Designing a minibinder against a phage gp6-like connector protein

A tryptophan on one of the target's helices sat in the middle of the site, with leucines and a scattering of polar and acidic side chains around it. The target was a phage gp6-like head-tail connector protein from Bacilli, or possibly one domain of it, and the binder was a 68-residue miniprotein. All structures and outcomes here were computed rather than measured.

Target sequence: MAILDDLKELLEIDLEEQIYDKQLLLYANGGIAYLKNNAIPVTRIDNTTDKWSGLKDDDSDIVIQWLHLYCLQRYDRTLMSSSGTTQEWIDSEMSNLIMQLKVRYDREVI

Starting binder: SRRSEARRRRLLSAMRAWAREHNVRFTFRRDGDTFEFEFRPTPDSSISEEQLDRYFRLFRRLFKLVSQ

In silico complex, binder last:
Amino acid sequence: MAILDDLKELLEIDLEEQIYDKQLLLYANGGIAYLKNNAIPVTRIDNTTDKWSGLKDDDSDIVIQWLHLYCLQRYDRTLMSSSGTTQEWIDSEMSNLIMQLKVRYDREVI
Amino acid sequence: SRRSEARRRRLLSAMRAWAREHNVRFTFRRDGDTFEFEFRPTPDSSISEEQLDRYFRLFRRLFKLVSQ
């Protein structure tokens, strides 16, 4: 199953509904660039990409959870702007997820 | 795991804070291996039914993810 499809399911977007696909890929690839700059071995995706070969074990699930939150903040901005406490939790969770990944892949974090 | 438990506790704290912010009564219950959430607006709440449902679905989805 493609990574884009995983993100659509997490965002509760029907897989058959394609009108948001380009927008979601733009957001996801922006997040992937950020992860690359933090030493996570991920590359940009298209609508057919189903894995990152540089990741170990279940680490792709952690990346997908991070990307889900990254995309959520951009895709559903009206919902996010209505709760500062929800936004704070999302920021904290994304911080925890990226640190979890950096411990495994970033040799500067020991 | 300890990581999942800490993530769950932080999310529950955010859900309770959200409920207070919107005058919504939040209850959380564990029944064996399942978790049940209820959000019920108080008479003082100005939250719309649509917004309540969107947040309920969001929090349920997030809780499922942090519990994996």

The binder began with two helices against the site. From the first, Arg7 and Arg10 formed salt bridges with target Glu93, while Leu11 and Ala14 touched that tryptophan, Trp89. The second ran past target Leu79, Trp89 and Leu10. Each new design was built on, and compared with, the best so far, called the working design.

Design 1. The interaction between the target and the leucine 62 to tyrosine variant was predicted to benefit greatly. The leucine had touched only target Trp89. The tyrosine kept that contact, reached target Gln65, His68 and Leu69, and hydrogen-bonded to His68 and the Gln65 backbone. A ring tipped with a hydroxyl apparently suited this partly greasy, partly polar pocket. Binder Glu21 also gained backbone hydrogen bonds to target Gly84 and Thr85. This became the working design.

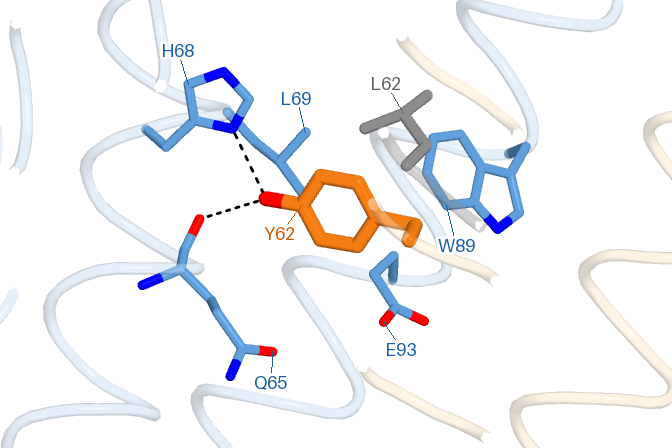
Leucine 62 to tyrosine near target Gln65, His68, Leu69 and Trp89, with the old side chain gray, the new one orange and target residues blue. The close-ups each come from a single predicted structure, whose polar contacts are dashed; a bond that most other predictions lack is treated as absent in the text.

Design 2. On this prediction, arginine 7 to histidine would make binding much weaker. The arginine, on the first helix, had a hydrogen bond to target Gln65 and a salt bridge with Glu93. Histidine hydrogen-bonded to target Glu93 and Gln100 instead. Being shorter and mostly uncharged, it was probably a poor partner for the acid.

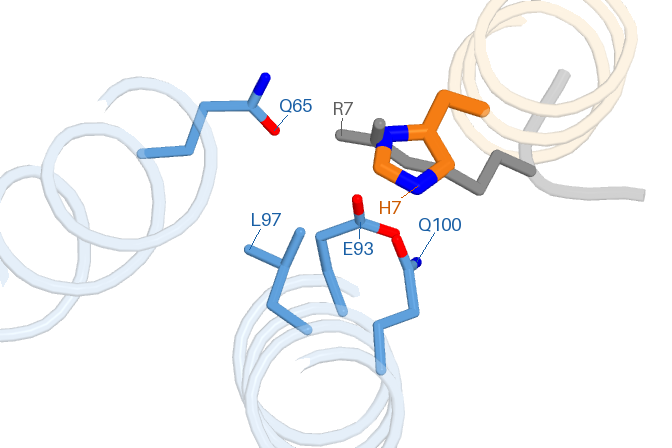
Arginine 7 to histidine among target Gln65, Glu93, Leu97 and Gln100.

Design 3. It would seem that arginine 7 to tyrosine left predicted affinity far lower. The binder could no longer be placed reliably, so there were no new contacts to read. Tyrosine offered length and a hydroxyl but no positive charge, again suggesting that the pairing with target Glu93 mattered.

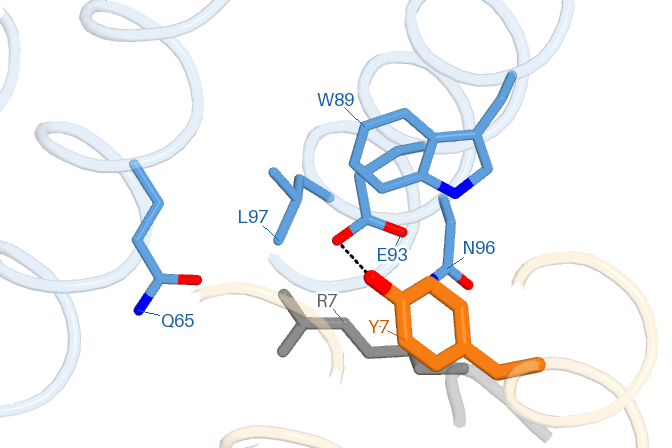
Arginine 7 to tyrosine near target Gln65, Trp89 and Glu93.

Design 4. Owing to alanine 17 to valine, the modelled complex weakened. Both side chains touched only target Thr85, so the added bulk found no new partner. Binder Arg7 and Arg10 gained contacts elsewhere, but Arg7 lost its hydrogen bond to target Gln65. The branched valine may have nudged the first helix, though the contacts did not settle this.

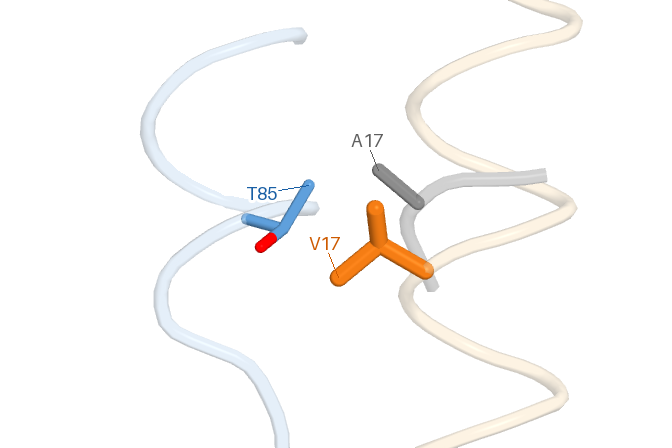
Alanine 17 to valine beside target Thr85.

Design 5. The interaction of the target with the variant combining leucine 58 to phenylalanine and leucine 65 to phenylalanine was predicted to suffer. On the second helix, Phe58 added target Leu69 and Ile90 to the leucine's partners, Leu72 and Trp89. Phe65 kept target Gln65 and added Leu10. Between them, however, binder Tyr62 lost its packing against target Gln65, so the rings may have crowded it.

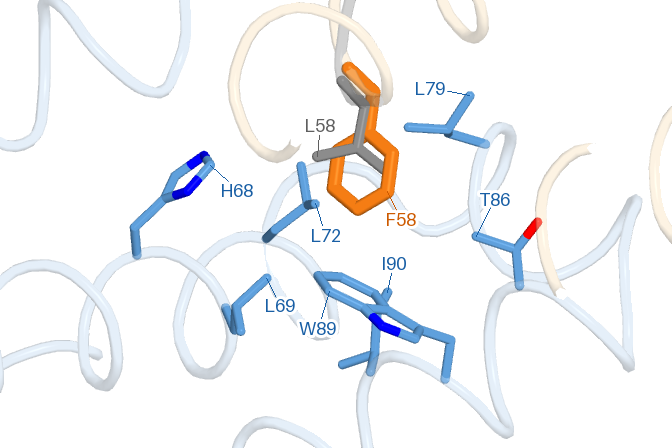
Leucine 58 to phenylalanine among target Leu69, Leu72, Trp89 and Ile90.

Design 6. On this prediction, tryptophan 18 to glutamine with leucine 58 to valine would make binding far weaker. No dependable arrangement of the complex emerged. Binder Trp18 had only grazed target Ser83, Thr85 and Thr86, while Leu58 had rested against target Leu72 and Trp89. Both swaps removed hydrophobic bulk, and either could have been responsible.

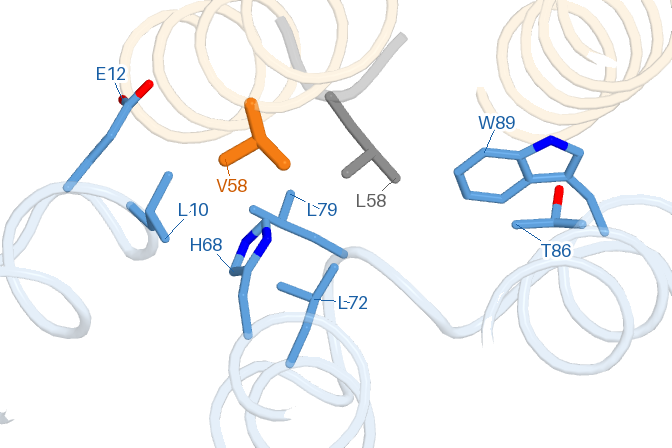
Leucine 58 to valine near target Leu72, Leu79 and Trp89.

Design 7. It would seem that tryptophan 18 to asparagine with glutamine 51 to valine left computed affinity much lower. The binder's placement was again uncertain. Like Trp18, binder Gln51 had been marginal, brushing target Thr78, Leu79 and Ser82, so lost contacts explained little. The tryptophan may have supported the binder's own fold.

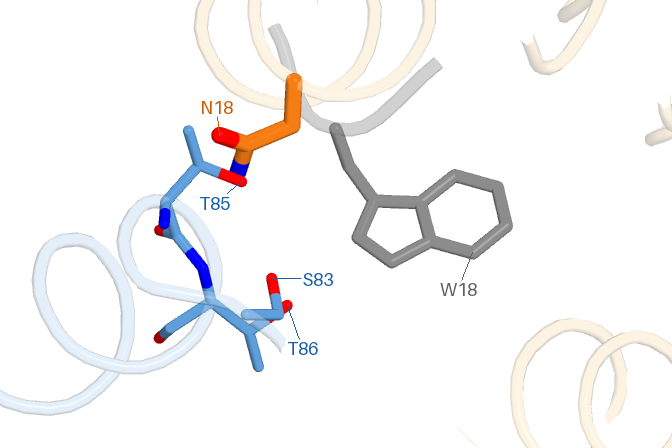
Tryptophan 18 to asparagine, with the variant laid onto the earlier design's pose, near target Ser83, Thr85 and Thr86.

Design 8. With leucine 11 to methionine and leucine 58 to tryptophan, the modelled complex weakened sharply. Met11 touched target Trp89 as the leucine had, and Trp58 kept target Leu72 and Trp89 while adding a hydrogen bond to His68. Farther off, binder Glu21 lost its bonds to the target backbone and Arg3 left target Gln100. The large indole may have shifted the whole binder, although the methionine could have contributed.

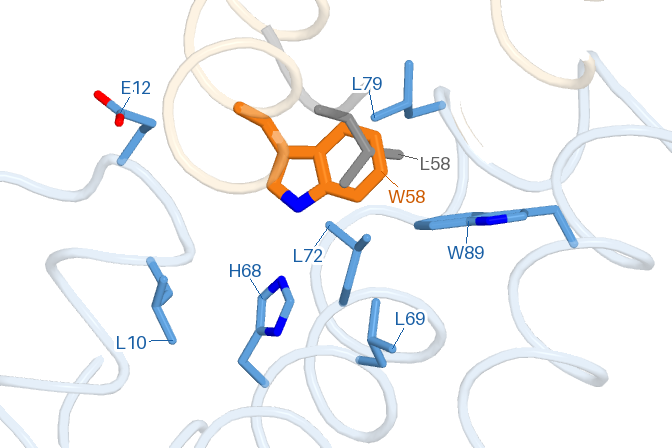
Leucine 58 to tryptophan among target His68, Leu72 and Trp89.

Design 9. The interaction between the target and the variant with arginine 10 to isoleucine and glutamate 21 to arginine was predicted to suffer badly. The model gave no trustworthy placement. Binder Arg10 had been lying against target Asn96, and Glu21 had hydrogen-bonded to target Ser83, Gly84 and Thr85. An arginine could not accept hydrogen bonds as the carboxylate had, a plausible cause that this pair did not isolate.

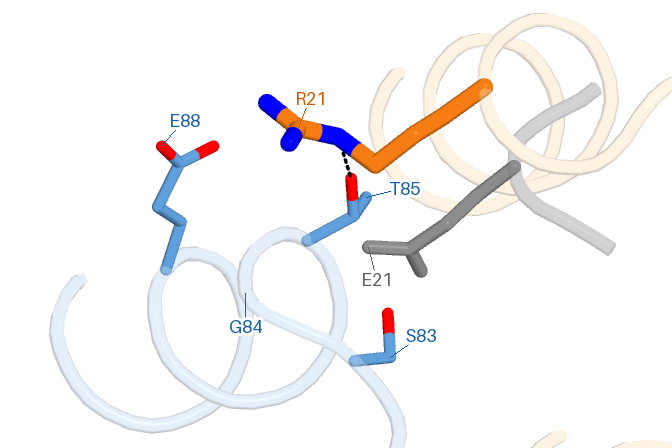
Glutamate 21 to arginine beside target Ser83, Gly84 and Thr85.

Design 10. On this prediction, arginine 3 to phenylalanine with alanine 14 to phenylalanine would make binding stronger. Arg3 had touched only target Gln100, whereas Phe3 also covered Asn96 and Leu97. Phe14 extended the alanine's contact with target Trp89 to Thr85 and Thr86. Both rings seemed to cover surface left open along the first helix, and neither could be credited alone. Both were carried into the working design.

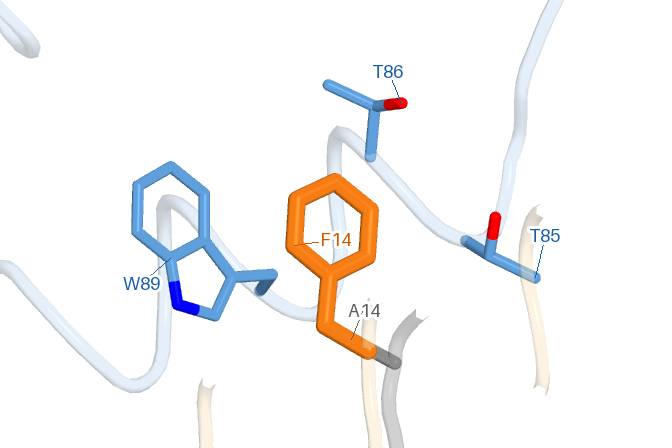
Alanine 14 to phenylalanine against target Thr85, Thr86 and Trp89.

Design 11. It would seem that leucine 65 to asparagine left predicted affinity far lower. Both residues touched target Gln65, but the new amide formed no hydrogen bond with it. Across the interface, binder Arg10 lost its salt bridge with target Glu93 and Arg7 left target Leu97. Leucine's nonpolar surface and liking for helices may both have been missed.

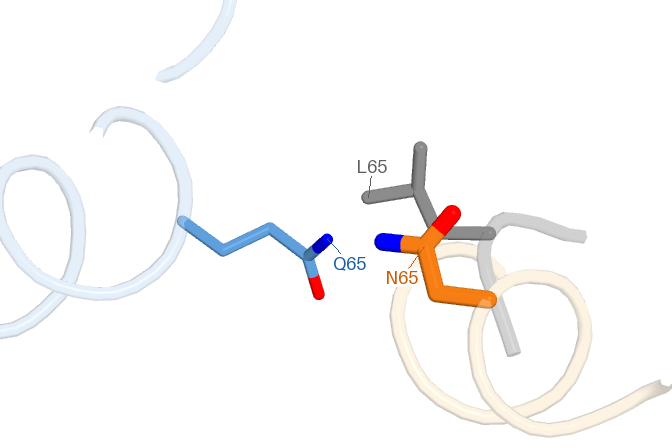
Leucine 65 to asparagine beside target Gln65.

Design 12. Owing to leucine 65 to histidine, the computed complex weakened greatly. Histidine likewise touched target Gln65 without hydrogen-bonding to it, and binder Phe14 and Tyr55 lost contacts with target Thr86. The local contacts did not explain so large a drop, but leucine's aliphatic shape appeared to suit the spot better than an amide or a ring.

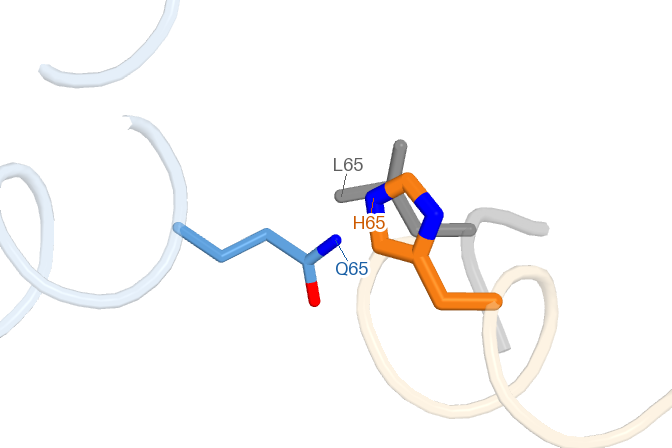
Leucine 65 to histidine beside target Gln65.

Design 13. The interaction between the target and the variant with arginine 7 to phenylalanine and arginine 57 to threonine was predicted to suffer heavily. Phe7 leaned on target Trp89 and Glu93 but gave up the salt bridge and the hydrogen bond to target Gln65. Thr57 still touched target Glu12 without pairing with its charge. Losing these bridges was a likely cause, and the earlier swaps at position 7 suggested that one could have been enough.

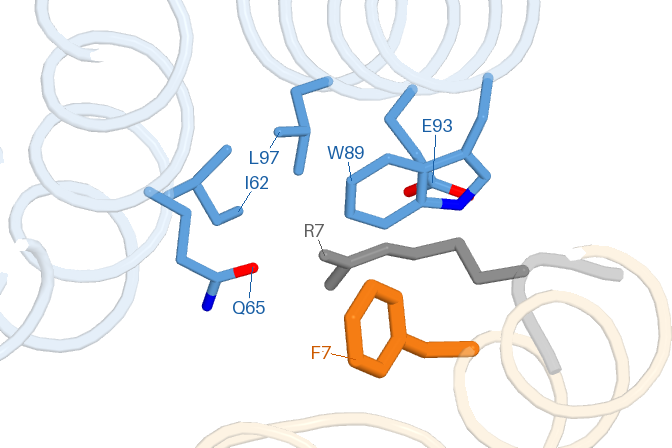
Arginine 7 to phenylalanine among target Gln65, Trp89, Glu93 and Leu97.

Design 14. On this prediction, leucine 58 to isoleucine would make binding much weaker. The binder found no convincing position on the target. In the working design Leu58 only skimmed target His68, so its contacts did not account for this. Isoleucine is the same size but branches next to the backbone, which suggested that exact shape mattered here.

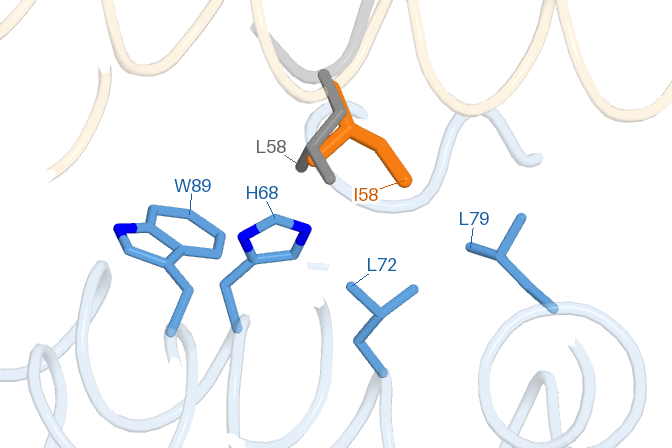
Leucine 58 to isoleucine near target His68, Leu72, Leu79 and Trp89.

Design 15. It would seem that arginine 10 to tyrosine left modelled affinity far lower. The tyrosine kept the contact with target Asn96 but lost the salt bridge with Glu93. That bridge came and went between models, so the arginine may have served as much by keeping a flexible positive charge near the acid.

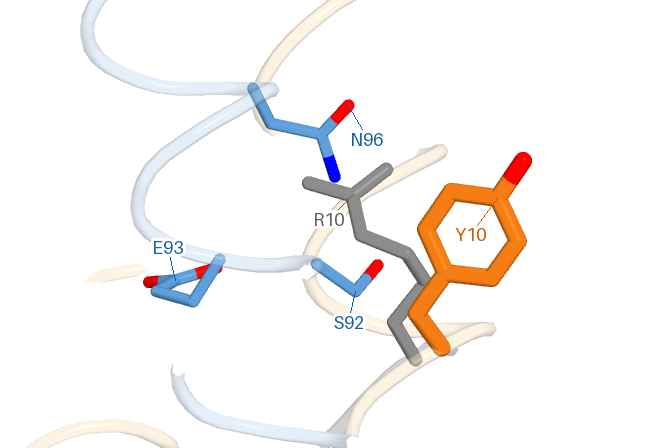
Arginine 10 to tyrosine near target Ser92, Glu93 and Asn96.

Design 16. With leucine 11 to valine and arginine 61 to asparagine, the predicted complex weakened severely. Its geometry was too uncertain to read. Binder Leu11 had touched target Trp89, and Arg61 had lain against target Leu10. The shorter replacements may have fallen short of those hydrophobic partners, though their separate effects were unknown.

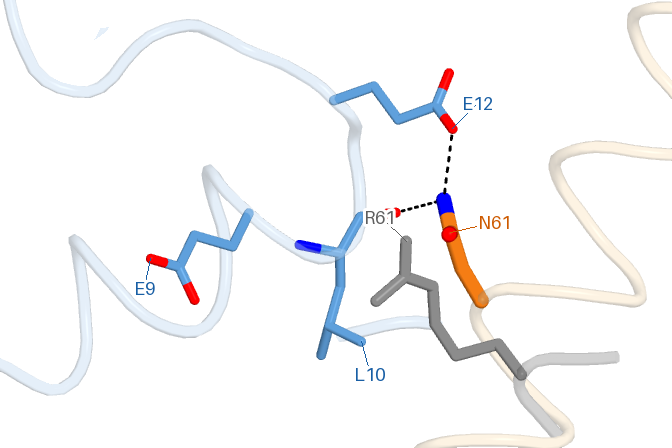
Arginine 61 to asparagine near target Glu9, Leu10 and Glu12.

Design 17. The interaction between the target and the variant with tryptophan 18 to phenylalanine and tyrosine 55 to histidine was predicted to benefit. Phe18 settled against target Ser83 and Thr85, which the tryptophan had only grazed. His55 kept the tyrosine's packing and hydrogen bonds at target Leu79 and Thr86, and added a bond to Ser82. Binder Phe14 traded target Thr85 and Thr86 for Glu88 and Ser92. Smaller rings perhaps fitted this stretch more closely, and the pair entered the working design together.

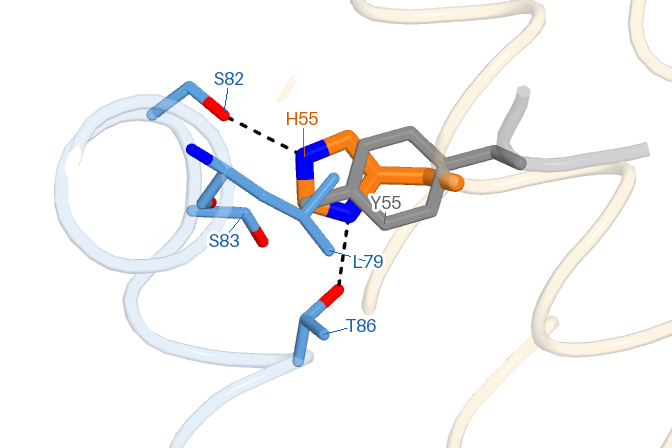
Tyrosine 55 to histidine among target Leu79, Ser82, Ser83 and Thr86.

Design 18. On this prediction, arginine 54 to histidine with arginine 61 to leucine would make binding about the same. His54 stayed against target Leu79 and replaced the salt bridge to Asp76 with a hydrogen bond, losing the bond to Thr78. Leu61 touched target Leu10 as the arginine had. Neither charge seemed essential, unless the swaps offset each other, and they were not kept.

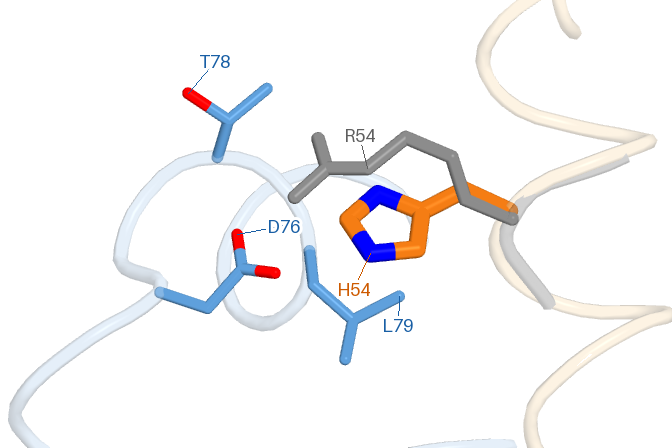
Arginine 54 to histidine near target Asp76, Thr78 and Leu79.

Design 17 was the best overall, with a confidently modelled interface and far stronger predicted binding than the start. It carried the new residues Phe3, Phe14, Phe18, His55 and Tyr62.

Final binder: SRFSEARRRRLLSFMRAFAREHNVRFTFRRDGDTFEFEFRPTPDSSISEEQLDRHFRLFRRYFKLVSQ

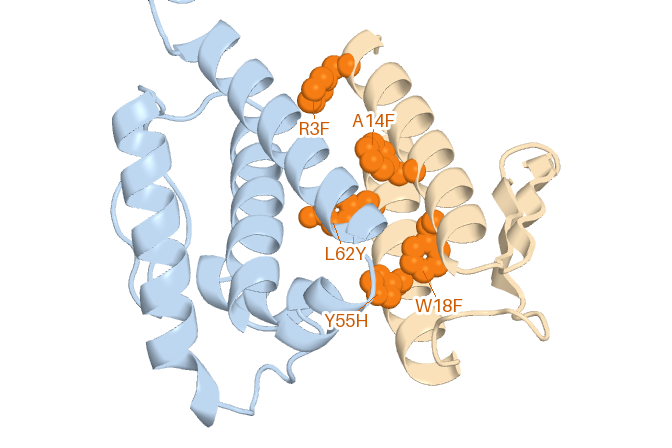
The whole final complex, with the target pale blue, the binder pale orange and side chains that differ from the start as orange spheres.

The predictions favored a hydrophobic collar around target Trp89, made from binder Leu11, Phe14, Leu58, Phe59 and Tyr62. The clearest single gain was the tyrosine at 62, which could both pack and hydrogen-bond at target Gln65 and His68. Binder Arg7 and Arg10 were best kept near target Glu93, and Phe3 covered target Leu97 beyond them. Along the target's serines and threonines from 82 to 86, the models favored modest rings at binder positions 18 and 55 and a hydrogen-bond acceptor at 21, though these were only tested in pairs.

The predictions went against replacing either of those arginines with a ring, branching at binder position 17, and any tested substitute for the binder's leucines at 58 and 65. Designs with a small polar residue at 18 also fared poorly. Extra bulk was no guarantee of a gain, since several designs made new local contacts while losing others across the interface.